Editing a nanobody against a Dabb family protein

The starting design was a 119-residue nanobody set against a Dabb family protein from Subtercola lobariae. All structures and binding effects described here were computed, and none was measured. Residues are numbered sequentially along each chain, without an antibody numbering scheme.

Target sequence: MIQHTIVFSFTDRQAEEQDAFIAEIRSICLDSGLATDFVSTRHIAAPTDEYARVFVSSAMVRMTCESLKTLEQLAVSAPLLGFQHREQDRKPYGVVWINHAPLA

Starting nanobody: QVQLVESGGGLVQAGGSLRLSCAASGSTIRIIIMGWYRQAPGKQRELVAAISYGGVTMYADSVKGRFTISRDNAKNTVYLQMNSLKPGDTAVYYCNLFANEGFELGEYWGQGTQVTVSS

Co-folded model of the target and the binder:
């Protein structure tokens, strides 16, 4: 079992648009049968955000896959590719991620 | 800034073979997923095959067993070996990739290469 944690950076999306984005990717990942335990949260604004030297991200999601191969199968799946094409065409967004052992 | 150059299209008889290539160039790109799409006249663009950085592949049902996608990560190049071609494979074939440039996820398309399969 591995977990895949993604941090999204949305620059041109309102809160409702960010929520819609997260809801759709959740459905795609869970409906694939390749990922489980999808959780998400949004950044909590703080005055110290102005001190960030690089960026402050918008949202985090995490999901569980049986293996790295299973995660790669999800990544090349038609529904997720279609979602990524559509969303990048509408409003480009930033992504960083980490693959890690399951958290306690 | 990222440029995709497709090659290998053309006219071929049914039952024949073609090999498409798409080379990506540009500064500081890390290519995550590469793929091939096709669009026939009057039809929607459709996914043909995709390949992850680790070599995990996906194929549309209509091409399984006939087409093989592969990539050369050192050359940032994706290939589509098309065997047992049918007239229904006639389309413009587009190379596509997702890549990170810095912290942004970018989507890039080639200009397309025509594949025509005659009976």
């Amino acid at each position: 079992m591995i977990q895949h944690t993604i941090v999204f950076s949305f620059t041109d999306r309102q809160a409702e648009e960010q929520d819609a984005f997260i809801a759709e990717i959740r459905s795609i990942c869970l409906d694939s049968g390749l990922a489980t335990d999808f959780v998400s949260t949004r950044h909590i604004a703080a005055p110290t955000d102005e001190y960030a030297r690089v960026f402050v991200s918008s949202a985090m999601v995490r999901m569980t896959c049986e293996s790295l191969k299973t995660l790669e199968q999800l990544a090349v799946s038609a529904p997720l590719l279609g979602f990524q094409h559509r969303e990048q065409d509408r409003k480009p967004y930033g992504v960083v991620w980490i693959n890690h052992a399951p958290l306690a | 800034q990222v440029q995709l150059v497709e090659s290998g299209g053309g006219l071929v008889q049914a039952g024949g073979s073609l090999r498409l290539s798409c080379a990506a160039s540009g500064s500081t790109i890390r290519i995550i997923i590469m793929g091939w799409y096709r669009q026939a006249p009057g039809k929607q663009r459709e996914l043909v095959a995709a390949i992850s950085y680790g070599g995990v592949t996906m194929y549309a049902d209509s091409v399984k067993g006939r087409f093989t996608i592969s990539r050369d990560n050192a050359k940032n190049t994706v290939y589509l070996q098309m065997n047992s071609l049918k007239p229904g494979d006639t389309a413009v074939y587009y190379c596509n990739l997702f890549a990170n440039e810095g912290f942004e996820l970018g989507e890039y398309w080639g200009q397309g290469t025509q594949v025509t399969v005659s009976s």

The nanobody lay along a helical stretch of the target from E72 to Q88. Its CDR2 covered the E72 end, while I33 in CDR1 and L47 in the framework met a hydrophobic patch formed by the target's A75, V76, A78 and L81. CDR3 and nearby framework residues surrounded the target's H85, and CDR3 continued onto the target strand ending at W97. Each mutant was made from the best design so far, called the template, and compared with it. All edits were in the nanobody.

The first mutant combined S52T in CDR2 with E107Y in CDR3. S52 had hydrogen-bonded to the target's E72, and E107 to its H85. The pair was predicted to weaken binding and was dropped. T52 kept its bond, and Y107 traded the H85 bond for one to the target's D89. Elsewhere, the nanobody's F103 lost its backbone bond to target V95 and N100 left target W97, suggesting that CDR3 sat less well on the strand.

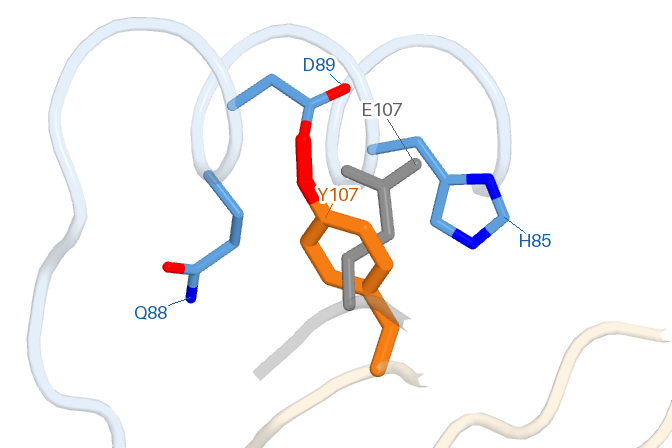
E107Y beside target H85, Q88 and D89, with the old side chain gray, the new one orange and target residues blue. Each close-up shows one of several predicted models, with close polar atoms joined by dashes; the text goes by what most predictions agree on, which may be fewer bonds.

Next came M34F in CDR1 and M58N in CDR2. M34 had no lasting target contact, and M58 rested on the target's V76. The modelled interface improved, and this mutant became the template. N58 stayed against V76 and hydrogen-bonded to its backbone, while the backbone of the nanobody's G54 gained a bond to target E72. The asparagine amide is a plausible cause, although F34, still away from the target, may have helped indirectly.

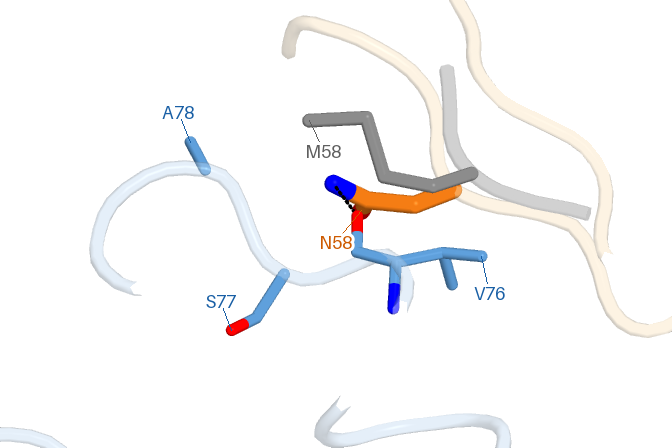
M58N with target V76, S77 and A78.

S52L, Y53H and G54A changed consecutive CDR2 residues. S52 and the G54 backbone had both bonded to the target's E72, which Y53 only grazed. Predicted binding weakened greatly, and the template stayed. No reliable bound arrangement emerged, so there were no new contacts to inspect. Leucine lacks serine's hydroxyl and needs more room, but the blame could not be assigned to one edit.

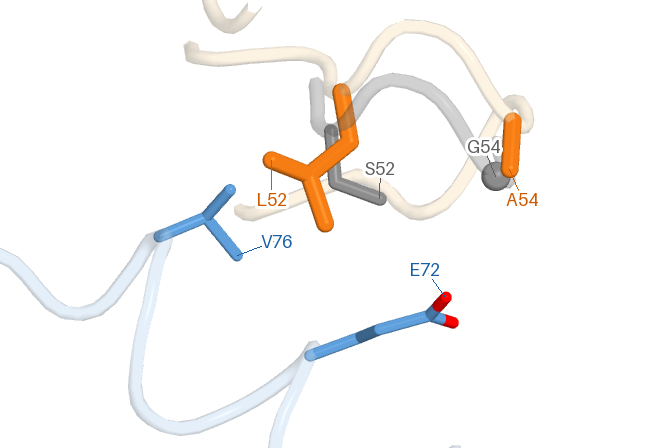
S52L and G54A near target E72 and V76.

S52F was then paired with G55E, replacing the serine bonded to the target's E72 and a glycine that just brushed it. The modelled interface deteriorated, and neither edit was kept. F52 spread over target E72, A75 and V76, while E55 found no steady partner. The E72 bonds from nanobody positions 52 and 54 both disappeared, and the added packing apparently did not make up for them.

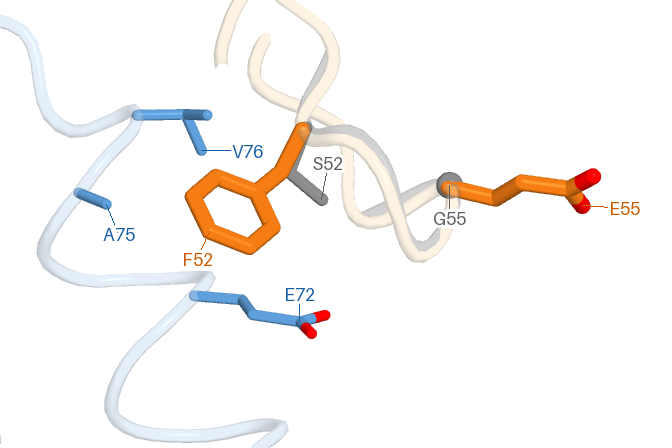
S52F and G55E with target E72, A75 and V76.

F103V shrank a CDR3 residue that lay against the target's V54, F55 and V96 and made a backbone bond to V95. Predicted binding was essentially unchanged, so the template kept F103. Valine reached the same hydrophobic residues, though without the backbone bond, suggesting that this patch did not require an aromatic ring.

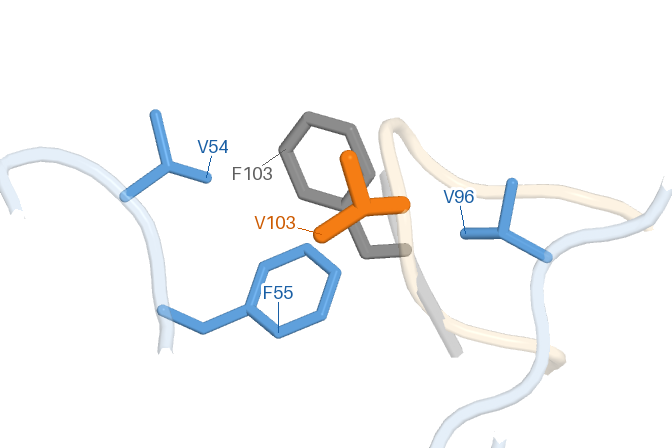
F103V against target V54, F55 and V96.

F98T removed another CDR3 ring, one that had rested on the target's L81, Q84 and H85. The modelled interface held level, and the edit was not adopted. Threonine only skimmed H85, while the nanobody's L105 picked up target W97. Either the phenylalanine had contributed little or the new contact offset its loss.

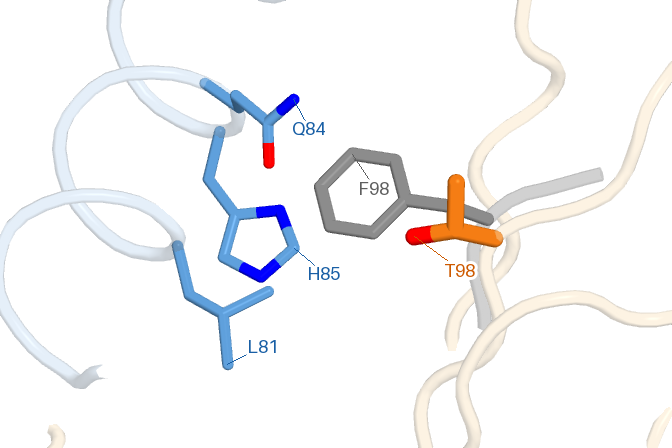
F98T beside target L81, Q84 and H85.

F98W put a larger ring in place of the same phenylalanine, again over the target's L81, Q84 and H85. It was predicted to strengthen binding and joined the template. W98 gave up L81 but covered Q84, H85 and Q88. The nanobody's Y37 lost its hold on H85, and its E107 no longer lay close to the like-charged target D89. The broad indole probably suited these polar helix residues, and reduced repulsion may also have helped.

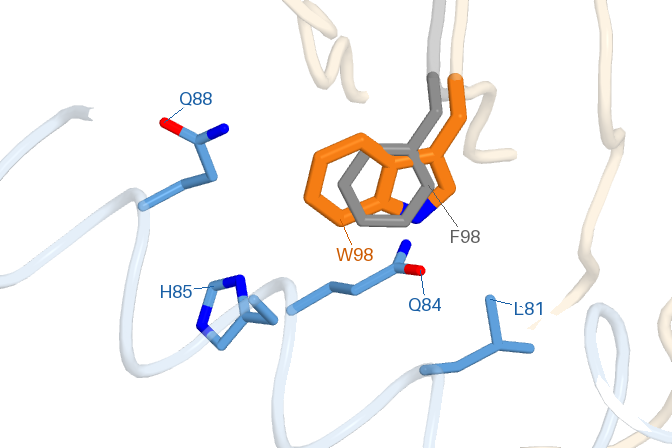
F98W with target L81, Q84, H85 and Q88.

In CDR1, I32P replaced an isoleucine that leaned on the target's W97. The modelled interface deteriorated sharply, and I32 was retained. Proline made no steady contact, and the nanobody's F103 lost target V96, although its Y37 and W109 returned to target H85. Proline restricts the backbone and has no amide hydrogen, so it may have distorted CDR1 and shifted its neighbours.

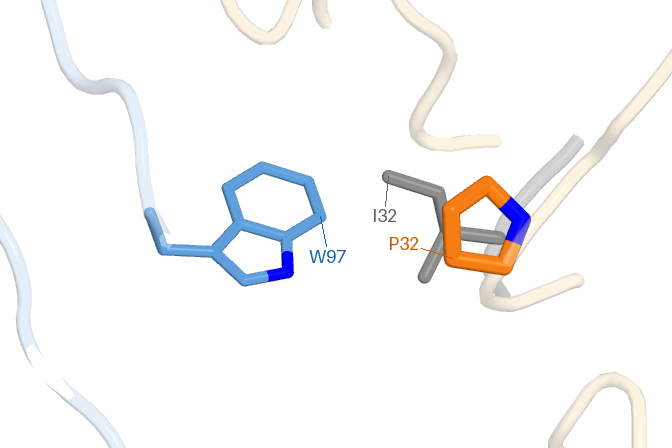
I32P near target W97.

The following mutant carried G54A in CDR2 with N100L and E104Q in CDR3. In the template these positions only brushed the target: G54 at E72, N100 at W97, and E104 at Y93 to V95. Together the edits were predicted to strengthen binding, and all were carried forward. L100 now packed on W97, while A54 and Q104 remained peripheral. Leucine against an aromatic ring is an attractive explanation, but a stiffer CDR2 or the loss of a negative charge could have contributed.

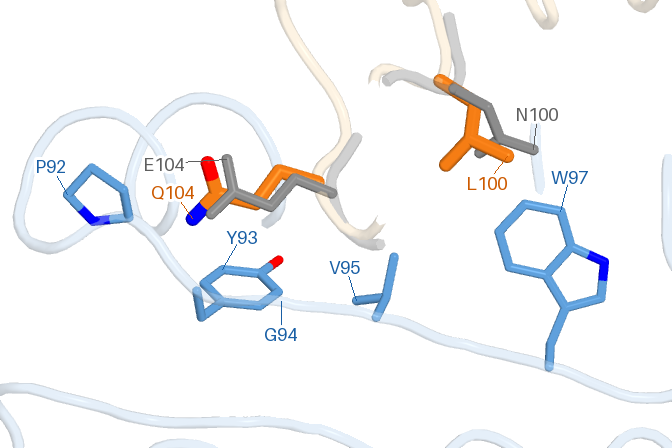
E104Q and N100L along target P92, Y93, G94, V95 and W97.

A50E and E107V altered a CDR2 alanine resting on the target's V76 and the glutamate bonded to its H85. Predicted binding was far weaker, and both were discarded. The mutant could not be placed on the target with confidence. Either edit could have been responsible, since one pushed a charge toward a hydrophobic patch and the other removed a hydrogen-bonding group.

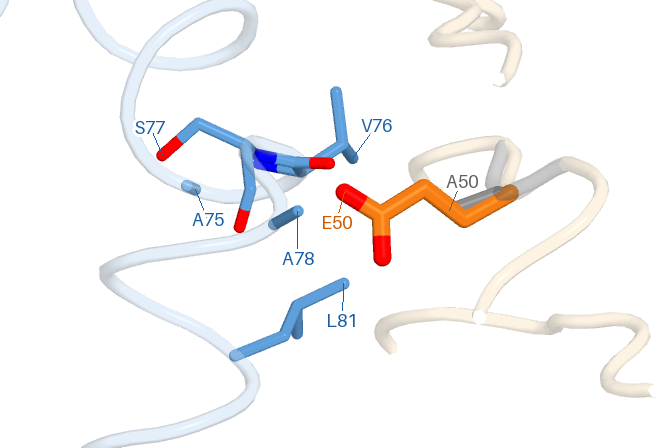
A50E laid onto the earlier design's pose, with target A75, V76, S77, A78 and L81.

W98F restored the original residue where tryptophan had covered the target's Q84, H85 and Q88. The modelled interface deteriorated, so W98 stayed. Phenylalanine returned to L81 and left Q88. The nanobody's Y37 regained target H85, and its L105 gained a backbone bond to Q88 but lost target V95. Tryptophan had now been preferred in both directions, probably for its wider reach along the helix.

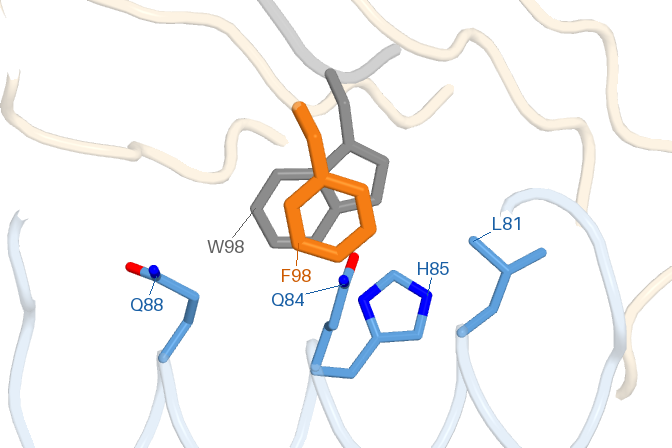
W98F with target L81, Q84, H85 and Q88.

S52M and F103Y changed the serine bonded to the target's E72 and the ring lying on its V54, F55 and V96. They were predicted to weaken binding and were set aside. M52 packed on target E72, A75 and V76 without a hydrogen bond, and the nanobody's I33 lost A75. Y103 kept the backbone bond to target V95 but lost V96. Crowding at position 52 and a hydroxyl near a hydrophobic patch were both possible causes.

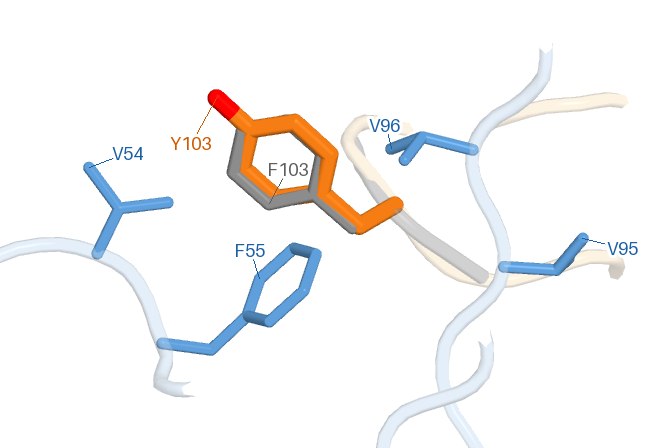
F103Y beside target V54, F55, V95 and V96.

Another mutant joined A54F with L105R. A54 had scarcely reached the target's E72, and L105 in CDR3 had packed on its V95. The modelled interface deteriorated greatly, leaving the template in place. Yet F54 packed on E72, R105 kept V95 and bonded to target Q84, and the nanobody's Y37 and W109 regained target H85. These contacts did not explain the result.

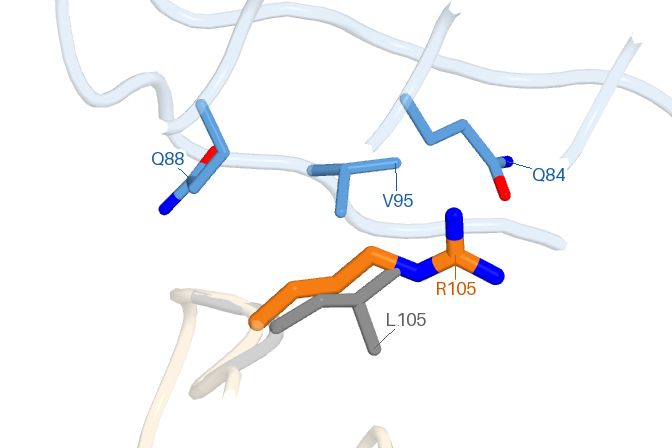
L105R with target Q84, Q88 and V95.

F103I revisited the ring over the target's V54, F55 and V96. Predicted binding barely moved, and F103 remained. Isoleucine exchanged target V54 for G94 while keeping F55, V96 and the backbone bond to V95. As with valine, a branched hydrophobic side chain seemed sufficient.

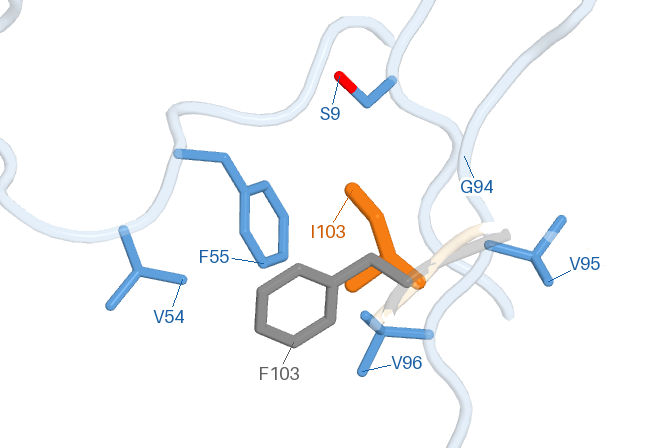
F103I among target S9, V54, F55, G94, V95 and V96.

I33L, A50T and E107R were made together. I33 had lain on the target's A75, V76 and L81, A50 on V76, and E107 had bonded to H85. The combination was predicted to weaken binding severely and was not kept. No dependable bound model was obtained. The hydrophobic patch may be sensitive to side-chain shape, or the charge reversal beside H85 may have been costly.

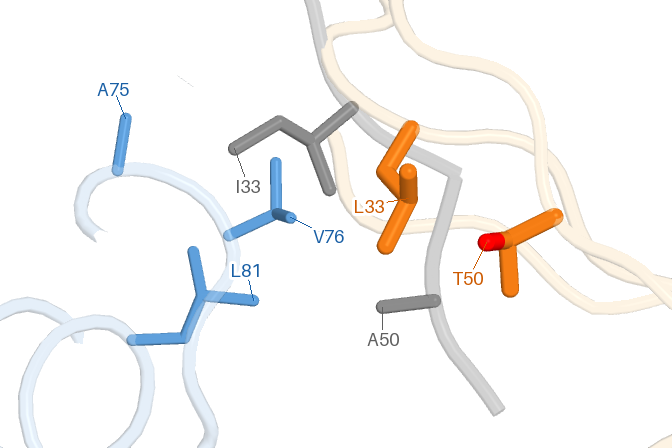
I33L and A50T at target A75, V76 and L81.

I32E placed a charge where isoleucine by now only grazed the target's W97. The modelled interface was about as good as before, and the template was unchanged. Glutamate made no steady contact. Proline had also lost W97, so its earlier penalty more likely came from the backbone, although the template had changed in between.

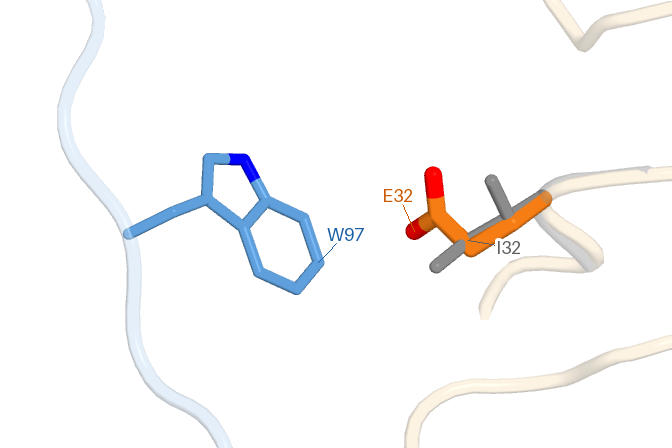
I32E near target W97.

Q104N shortened a side chain that lightly touched the target's P92, Y93 and G94. It left predicted binding much the same, and Q104 stayed. Asparagine still skimmed Y93 and G94, consistent with a peripheral position where amide length mattered little.

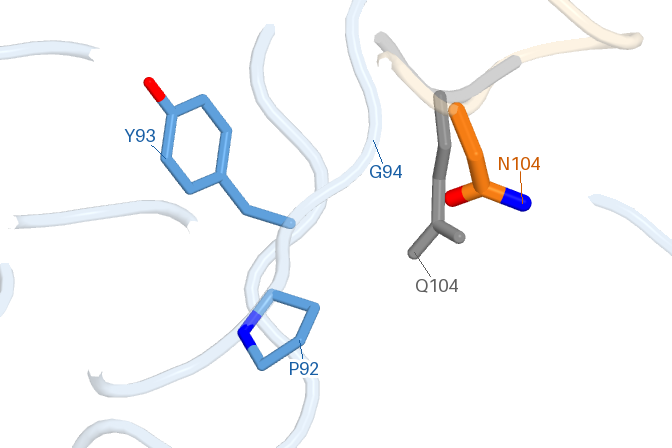
Q104N beside target P92, Y93 and G94.

L100I and F103L changed the leucine on the target's W97 and the ring on its V54, F55 and V96. The modelled interface neither improved nor deteriorated, and the template stood. I100 still packed on W97, while L103 lost V96 but kept V54, F55 and the backbone bond to target V95. Both sites appeared to accept alternative hydrophobic shapes.

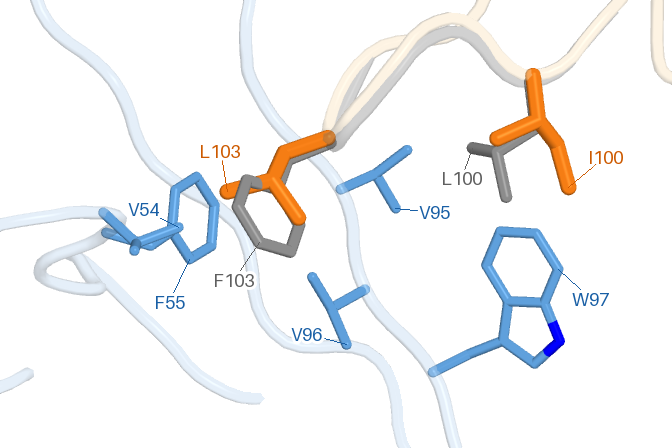
F103L and L100I with target V54, F55, V95, V96 and W97.

The best design overall carried M34F, G54A, M58N, F98W, N100L and E104Q. Its interface was modelled with confidence, and it was predicted to bind far more strongly than the starting design.

Final nanobody: QVQLVESGGGLVQAGGSLRLSCAASGSTIRIIIFGWYRQAPGKQRELVAAISYAGVTNYADSVKGRFTISRDNAKNTVYLQMNSLKPGDTAVYYCNLWALEGFQLGEYWGQGTQVTVSS

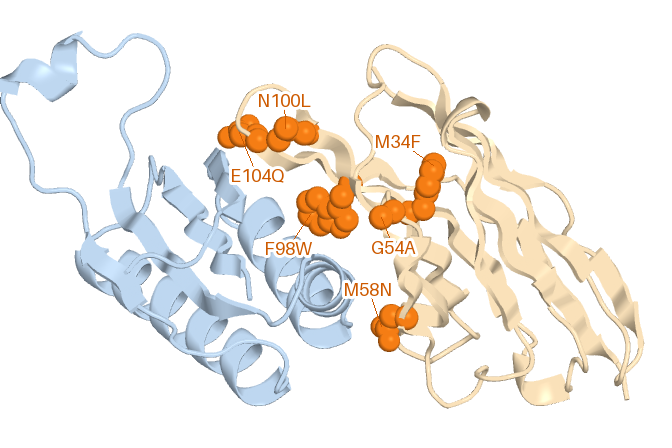
The whole final complex, with the target pale blue, the nanobody pale orange and side chains that differ from the start as orange spheres.

Along the target's helices, the predictions favor a small hydrogen-bonding serine at nanobody position 52 for E72, and I33, L47 and A50 over the patch from A75 to L81. They also favor N58 bonding to the V76 backbone, tryptophan at 98 across Q84, H85 and Q88, and E107 bonding to H85. The preference for W98 is the firmest, because it was tested alone in both directions.

On the strand side, the predictions favor hydrophobic nanobody side chains: leucine or isoleucine at 100 for target W97, leucine at 105 for V95, and phenylalanine, valine, isoleucine or leucine at 103 near F55. They argue against proline at 32. They also caution against enlarging 50 or 52, replacing E107, or pairing F54 with R105, though those edits were only tested in combinations. Extra contacts alone did not guarantee stronger predicted binding.